A nanobody against ribosomal protein bS6

A phenylalanine stands on one strand of small ribosomal subunit protein bS6, among acidic, basic and greasy neighbours. It marks the site at which a nanobody is modelled here. All structures and binding effects below are computed predictions, not laboratory measurements.

Target sequence: MNRAYEMMVIIDTDVADADNKVIVDRVEALINDAGGELTKTDRWGRRKFAYLINHKAEGYYVVFDFTADPAKLEPMERYLRLHDDVVRHKIFRLPDAEAERRTLAAVAADD

Starting nanobody: EVQLVESGGGLVQPGGSLRLSCTASGMISDFARMGWYRQAPGNQRELAATILLFGSKYYADSVKGRFTISRDKNTVYLQMNSLKPEDTAVYYCHLEDGYSGDDSDDYWGQGTQVTVSS

Backbone model:
């Protein structure tokens, strides 16, 4: 049974300008393999941390909205956990009503 | 271990205002999601408002335009204006620290009663 998520990924700023499209494309492929769909990608850009994370003071923030089978998320989580350029990732389940609202908005908006 | 302490509930007349606050004790990440659920008698607990990643805000349709959620570090606030009798409920602070493996943490406050009555 698919559920809706928003996921934050923080990418090392030393390589964020090089092209984080590779990470975004790989995340989309892994979401599809999990029986789901990437519905939105928001690039929030460089942001400073409240405290150092892995000895870094800032990172490049990307937020993904997606659906997936929760039982099949581990390959994507592992990819992000093991990726040298990913400083941190966090996955949050969206409330059902919010997920429905976002899905309707995404369909209505021209991708 | 995280504990949530709510305050600000009470009795108010229709059209009135209340401000709820909830402070999380302990170390929480900047990415922890904080929000407010409510439960009226005989109903299931429902999400009223939450701050999603990076300050994006969600409101249930029943409160949109009347409630404003905000956050300052470990404290989340819910400004409730133009209160209606149907807003009567126990309001629960909720904190979720996100999943990045097998671990995820999900915390609830004890609840604070809001009563809107003539």
């Amino acid at each position: 049974m698919n559920r809706a998520y928003e996921m934050m990924v923080i990418i090392d700023t030393d390589v964020a300008d090089a092209d984080n499209k590779v990470i975004v494309d790989r995340v989309e492929a892994l979401i599809n393999d999990a029986g789901g769909e990437l519905t939105k990608t928001d690039r929030w850009g460089r942001r400073k941390f409240a405290y150092l994370i892995n000895h870094k003071a800032e990172g490049y923030y990307v937020v993904f909205d997606f659906t997936a089978d929760p039982a099949k998320l581990e390959p994507m989580e592992r990819y992000l956990r093991l990726h040298d350029d990913v400083v941190r990732h966090k996955i949050f389940r969206l409330p059902d009503a919010e997920a429905e609202r976002r899905t309707l908005a995404a369909v209505a908006a021209d991708d | 271990e995280v504990q949530l302490v709510e305050s600000g509930g009470g009795l108010v007349q229709p059209g009135g205002s209340l401000r709820l606050s909830c402070t999380a004790s302990g170390m929480i990440s900047d990415f922890a999601r904080m929000g407010w659920y409510r439960q009226a008698p005989g109903n299931q607990r429902e999400l009223a408002a939450t701050i999603l990643l990076f300050g994006s805000k969600y409101y249930a349709d029943s409160v949109k335009g009347r409630f404003t959620i905000s956050r300052d570090k470990n404290t989340v606030y819910l400004q409730m204006n133009s209160l209606k009798p149907e807003d009567t409920a126990v309001y629960y602070c909720h904190l979720e620290d996100g999943y990045s493996g097998d671990d995820s943490d999900d915390y609830w406050g004890q609840g604070t009663q809001v009563t809107v009555s003539s």

Residues are numbered sequentially along each chain, not by an antibody scheme. Each variant is made from the best design so far, and mutations are always in the nanobody, whose binding loops are CDR1, CDR2 and CDR3.

1. The first variant has tyrosine in place of both Leu52 and Ser100. In CDR2, Leu52 rests against the target's Glu98; in CDR3, Ser100 lies against its His89 and Lys90. Checked in silico, the pair looks like a large downgrade. No reliable pose emerges. Either ring may be too bulky, but their effects cannot be separated.

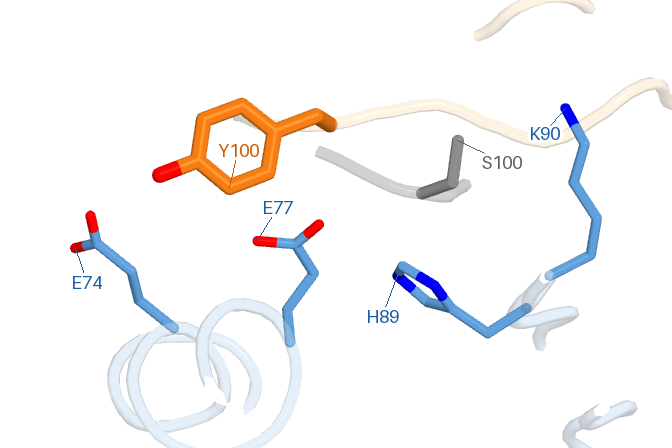
Tyrosine in place of Ser100 near the target's His89 and Lys90, with the old side chain gray, the new one orange and target residues blue. Only one of the repeated predictions is pictured each time, with dashes for its possible hydrogen bonds; some don't hold up in repeat predictions, and the text doesn't count them.

2. Valine goes in place of Leu52 and lysine in place of Tyr58, both CDR2 residues that touch the target's Glu98. Against the best design so far, these mutations are predicted to leave a far poorer binder. The complex is too uncertain to interpret. Lysine could in principle pair with glutamate, but both mutations give up nonpolar surface.

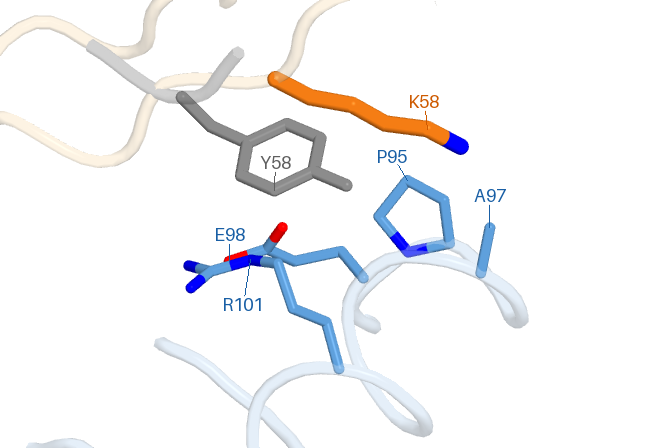
Lysine in place of Tyr58, with the target's Pro95, Ala97, Glu98 and Arg101.

3. Arginine in place of Leu52 is tried alone, changing the residue beside the target's Glu98. Toward bS6, this variant is modelled as a far worse binder. It finds no dependable pose. A nearby opposite charge evidently does not guarantee a salt bridge, and leucine's compact, nonpolar shape may matter more.

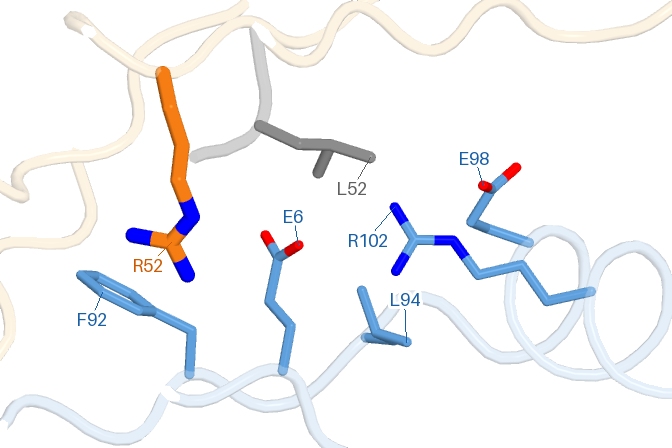
Arginine in place of Leu52, with the target's Glu6, Phe92, Leu94 and Glu98.

4. CDR3 receives histidine in place of Glu96, which leans on the target's Phe92, and aspartate in place of Gly101, which grazes its Glu77. Once both are introduced, the nanobody is predicted to bind far more loosely. Its placement becomes uncertain. Aspartate might repel Glu77 or restrict the loop, though histidine could equally be responsible.

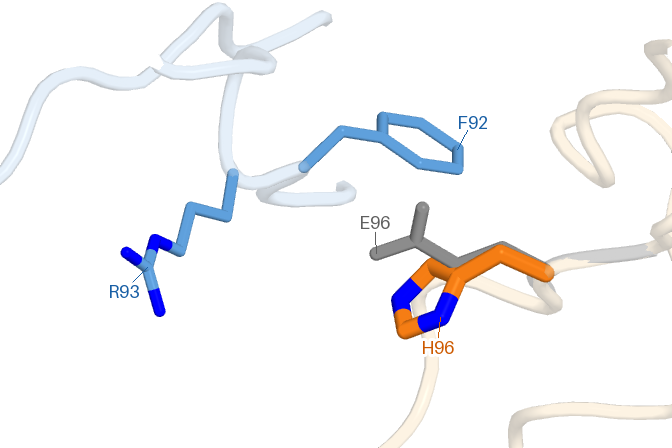
Histidine in place of Glu96, with the target's Phe92 and Arg93.

5. This CDR2 variant has isoleucine in place of Leu53 and tryptophan in place of Tyr59. Leu53 contacts the target's Glu6, Met8 and Phe92, with a backbone hydrogen bond to Glu6; Tyr59 has no lasting contact. With both mutations present, the predicted hold loosens.

Ile53 loses Met8 but keeps the rest, and Trp59 finds no partner. The nanobody's Phe31 gains Phe92, but its Arg33 loses a salt bridge to Glu6 and its Asp97 a backbone hydrogen bond to Lys90. Isoleucine's branching near the backbone may fit poorly, although tryptophan's share is unknown.

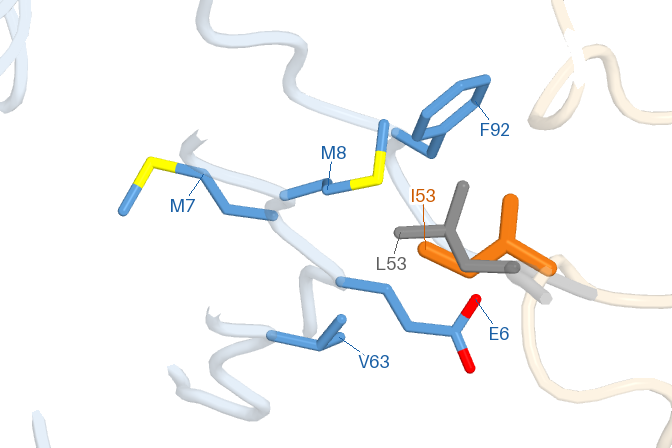
Isoleucine in place of Leu53, with the target's Glu6, Met8 and Phe92.

6. Arginine goes in place of Gly98, a CDR3 residue that skims the target's Lys90, Ile91 and Phe92. For this variant, we would expect much weaker binding. No convincing complex forms. The neighbouring Tyr99 hydrogen-bonds to Ile91 backbone to backbone, and so close an approach probably leaves little room for a large side chain.

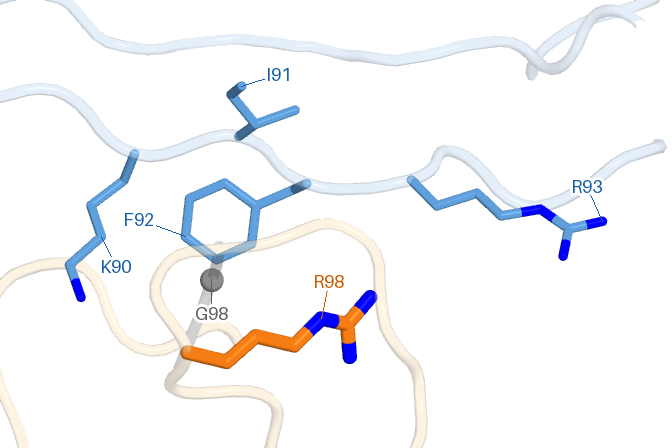
Arginine in place of Gly98, with the target's Lys90, Ile91, Phe92 and Arg93.

7. Alanine in place of Arg33 alters a CDR1 residue that forms a salt bridge with the target's Glu6, lies against Phe92 and hydrogen-bonds to the backbone of Arg93. In silico, it looks like a severe downgrade. The model cannot settle on a pose, plausibly because a methyl group can replace neither arginine's reach nor its polar bonds.

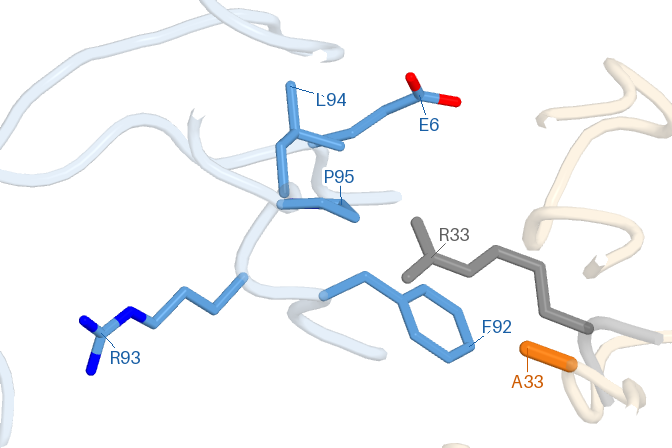
Alanine in place of Arg33, with the target's Glu6, Phe92 and Arg93.

8. Tryptophan goes in place of both Leu52, beside the target's Glu98, and Gly98, which brushes its Lys90 to Phe92. Against the best design so far, the pair is predicted to give a much poorer binder. There is no trustworthy pose. Both positions have already resisted arginine, so either could be rejecting the large ring.

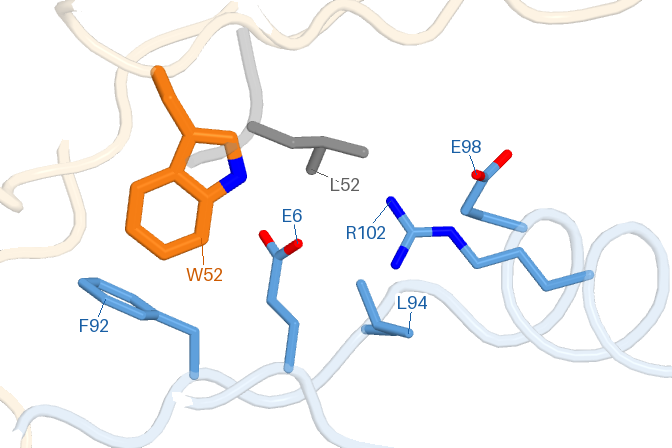
Tryptophan in place of Leu52, with the target's Glu6, Phe92, Leu94 and Glu98.

9. Valine in place of Leu52 returns by itself, again at the contact with the target's Glu98. This variant is computed to be a far worse binder of bS6. The pose is again unresolved, so valine alone could account for variant 2. Since smaller and larger replacements both fail, the position seems to need leucine's particular shape.

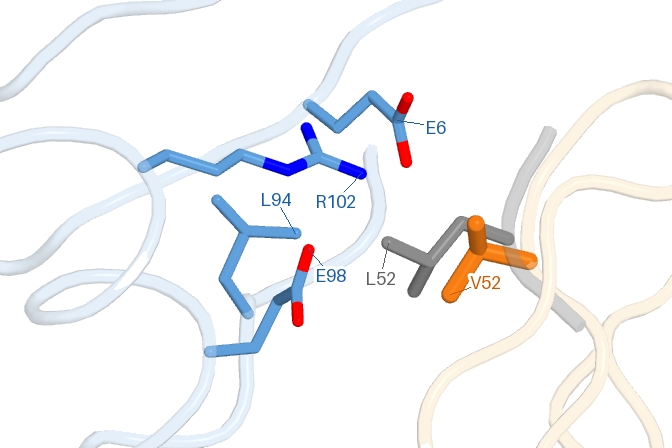
Valine in place of Leu52, with the target's Glu6, Leu94 and Glu98.

10. Threonine goes in place of Phe54, a CDR2 residue whose ring meets the target's Met8, Trp44, Tyr61 and Val63. Once it is introduced, the nanobody is predicted to bind more tightly, and this becomes the best design so far.

Thr54 only brushes Glu6, Trp44 and Val63. The nanobody's Phe31 trades Ile10 and Tyr61 for Lys90 and Phe92, its Leu52 reaches Leu94, and its Asp97 loses the backbone bond to Lys90. Threonine's own contacts do not explain the gain; removing the ring may let the loops settle differently.

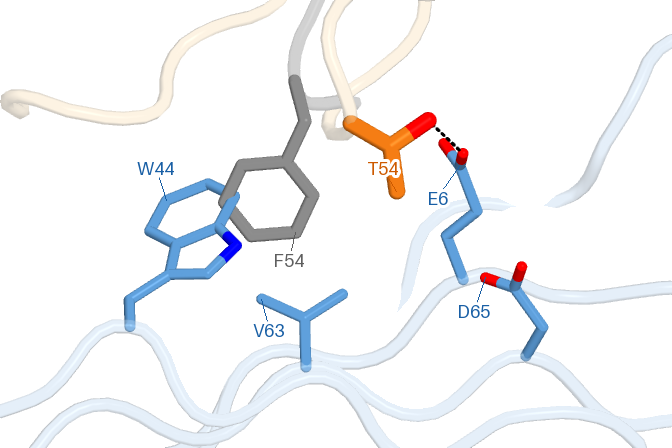
Threonine in place of Phe54, with the target's Glu6, Trp44 and Val63.

11. Next comes glutamate in place of Tyr58, which now covers the target's Pro95, Ala97 and Glu98. With this mutation present, the predicted hold loosens sharply. Glu58 retains only Glu98, bringing like charges together. Lost ring packing and repulsion probably both contribute.

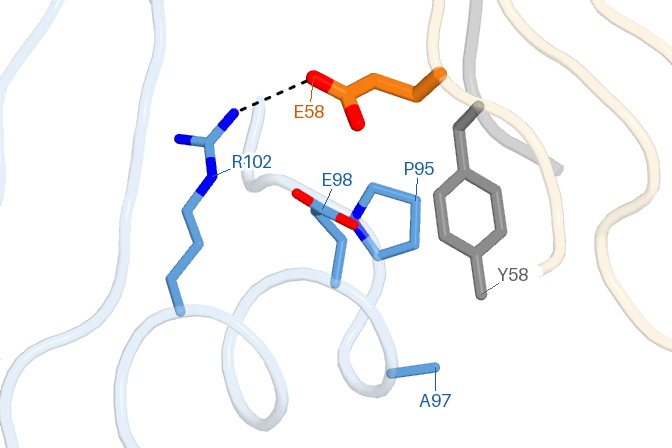
Glutamate in place of Tyr58, with the target's Pro95, Ala97 and Glu98.

12. Glutamate goes in place of Asp30, in CDR1, which at this stage only grazes the target's Lys48 and Tyr61. Here we would expect stronger binding than in the best design so far, and Glu30 is carried forward with Thr54.

Glu30 hydrogen-bonds to Tyr61. The nanobody's Phe31 recovers Ile10 and Tyr61, and its Leu53 gains Met7. An extra methylene apparently brings the same charge within reach of a partner.

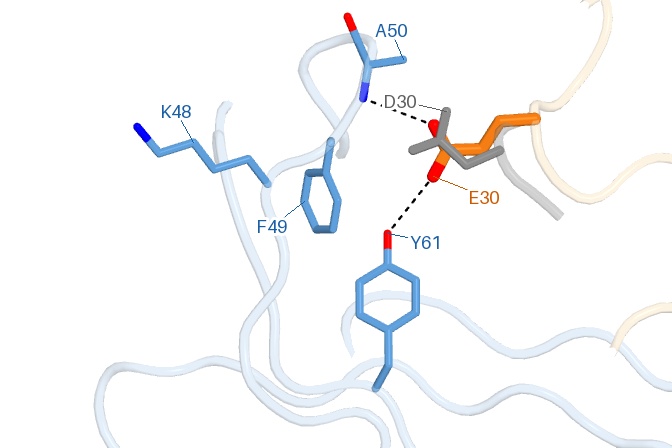
Glutamate in place of Asp30, with the target's Lys48 and Tyr61.

13. Glycine in place of Ala32 changes a CDR1 residue with no persistent target contact. Checked in silico, it looks like a large downgrade. Gly32 has no steady partner either, yet the nanobody's Leu53 loses Met7, Thr54 loses Trp44, and Tyr59 loses a backbone hydrogen bond it had acquired to Arg101. Alanine may help hold the loops in shape.

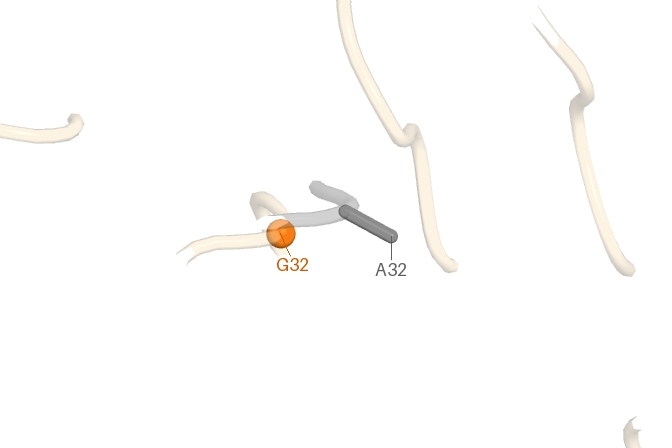
Glycine in place of Ala32, with no target residue near enough to draw.

14. Methionine goes in place of Leu53, which touches the target's Glu6, Met7, Met8 and Phe92 and bonds to Glu6 through its backbone. Against the best design so far, binding is predicted to be about unchanged, and the mutation is set aside.

Met53 keeps the packing but not the hydrogen bond. The nanobody's Thr54 gains Glu6, while its Leu52 loses Leu94 and its Tyr58 and Tyr59 lose Arg101. Flexible methionine seems to fill this space about as well as leucine.

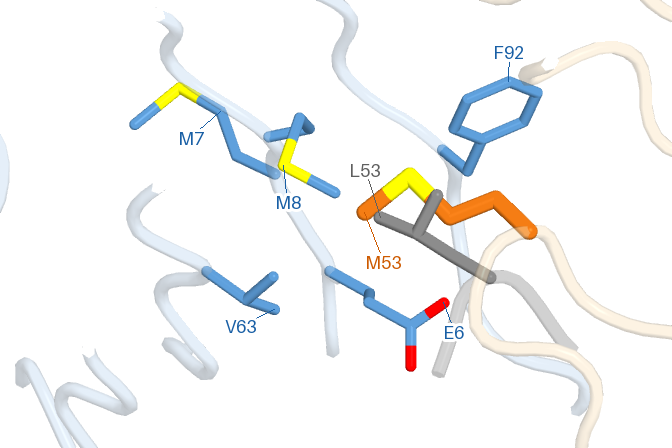
Methionine in place of Leu53, with the target's Glu6, Met7, Met8 and Phe92.

15. Methionine in place of Leu53, at the same contacts, is now paired with glutamate in place of Tyr59, whose backbone hydrogen-bonds to the target's Arg101. This variant is modelled as a better binder of bS6, and both mutations are kept.

Met53 behaves as before, the nanobody's Leu52 again loses Leu94, and Glu59 preserves the backbone bond. Since methionine alone was neutral, the gain points to glutamate, at least in this pairing. Its charge may complement Arg101, although no salt bridge between them appears.

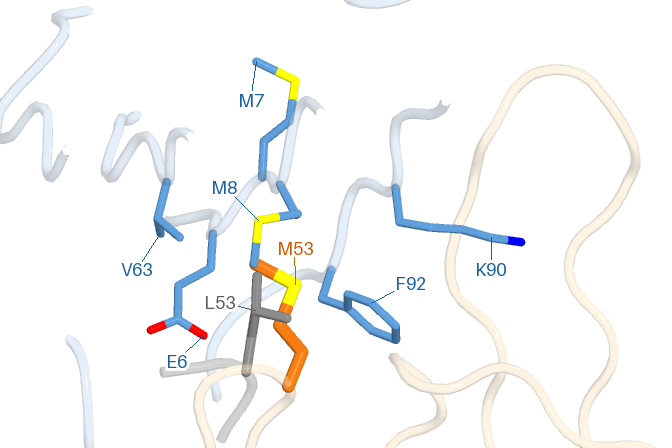
Methionine in place of Leu53, with the target's Glu6, Met8, Lys90 and Phe92.

16. Valine goes in place of Ile28 in CDR1, and serine in place of Asp105 in CDR3; neither original steadily touches the target. Once they are introduced, the nanobody is predicted to bind much as before, and neither is kept. The new residues also stay clear of bS6, which probably explains the indifference.

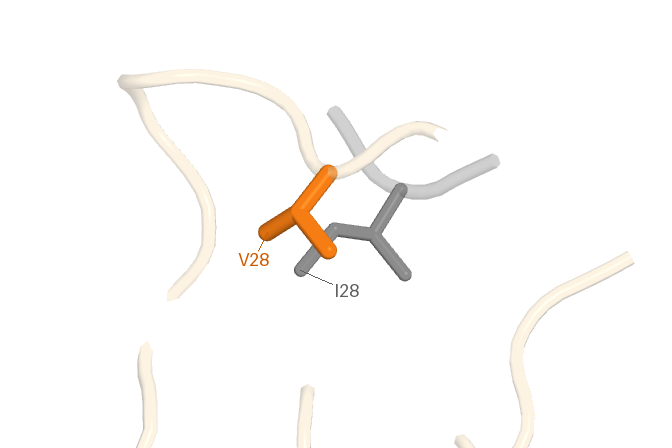
Valine in place of Ile28, with no target residue near enough to draw.

17. Arginine in place of Glu30 accompanies asparagine in place of Tyr58. Glu30 bonds to the target's Tyr61, and Tyr58 spans its Pro95, Ala97, Glu98 and Arg101. With both mutations present, the predicted hold loosens greatly. No credible pose remains. Reversing the charge and removing the ring could each be enough.

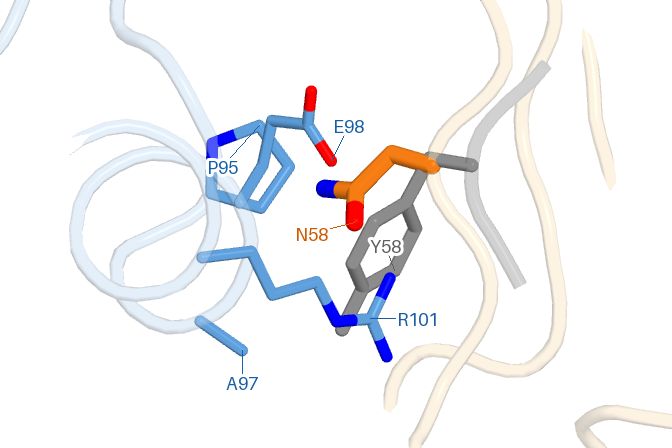
Asparagine in place of Tyr58, with the target's Pro95, Ala97, Glu98 and Arg101.

18. Glycine in place of Ala32, still without a steady target contact, is tested in the design carrying Met53 and Glu59. We would expect this variant to bind much more weakly. Gly32 brushes the target's Phe92, and the nanobody's Thr54 gains a hydrogen bond to Glu6. These contacts do not explain the loss; a more flexible CDR1 might.

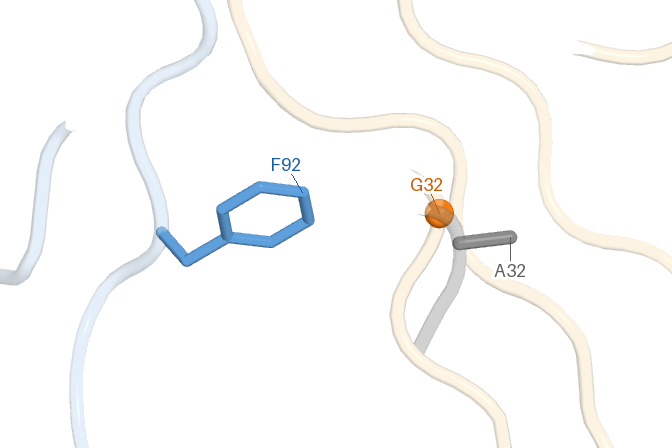
Glycine in place of Ala32, with the target's Phe92.

19. Serine in place of Asp105, which lies clear of the target, is tried alone. In silico, it makes little difference and is not kept. Ser105 likewise has no steady contact. The nanobody's Asp97 loses its since-regained backbone bond to Lys90, apparently at little cost.

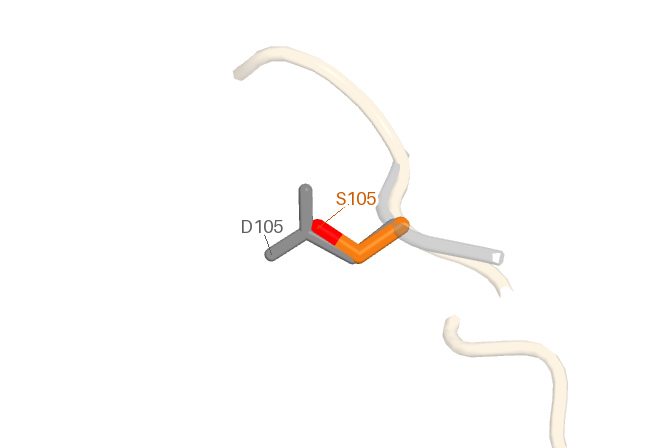
Serine in place of Asp105, with no target residue near enough to draw.

The best design overall is variant 15, carrying Glu30, Met53, Thr54 and Glu59. It is predicted to bind far better than the starting nanobody, with moderate confidence in the modelled interface.

Final nanobody: EVQLVESGGGLVQPGGSLRLSCTASGMISEFARMGWYRQAPGNQRELAATILMTGSKYEADSVKGRFTISRDKNTVYLQMNSLKPEDTAVYYCHLEDGYSGDDSDDYWGQGTQVTVSS

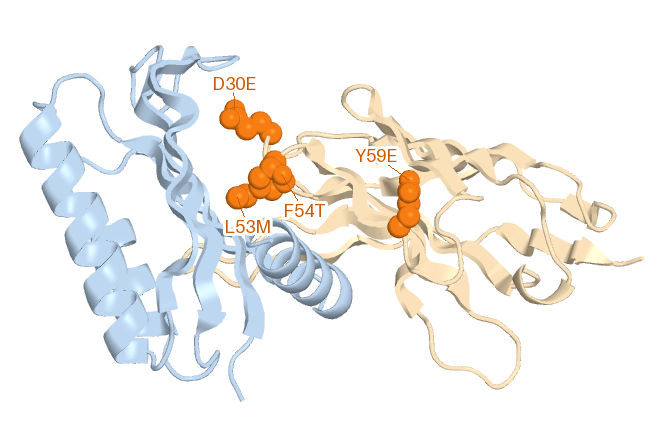
The final complex, with the target pale blue, the nanobody pale orange and the mutated side chains as orange spheres.

The predictions favor a binder that surrounds the target's Phe92, here with Phe31, Arg33, Met53 and Glu96, while Tyr99 pairs its backbone with the target's Ile91. They favor arginine at binder position 33, leucine at 52, leucine or methionine at 53 against the target's Met8, and a tyrosine ring at 58 over its Pro95 and Glu98. At 54, small threonine is preferred to phenylalanine. Glutamate suits 30, where it reaches the target's Tyr61, and probably 59, near its Arg101.

The predictions argue against bulk at the binder's Gly98, glycine at 32, resizing Leu52, and exchanging the ring at 58 for a polar side chain, especially an acid facing the target's Glu98. The conservative changes tried at 28 and 105 appear to matter little.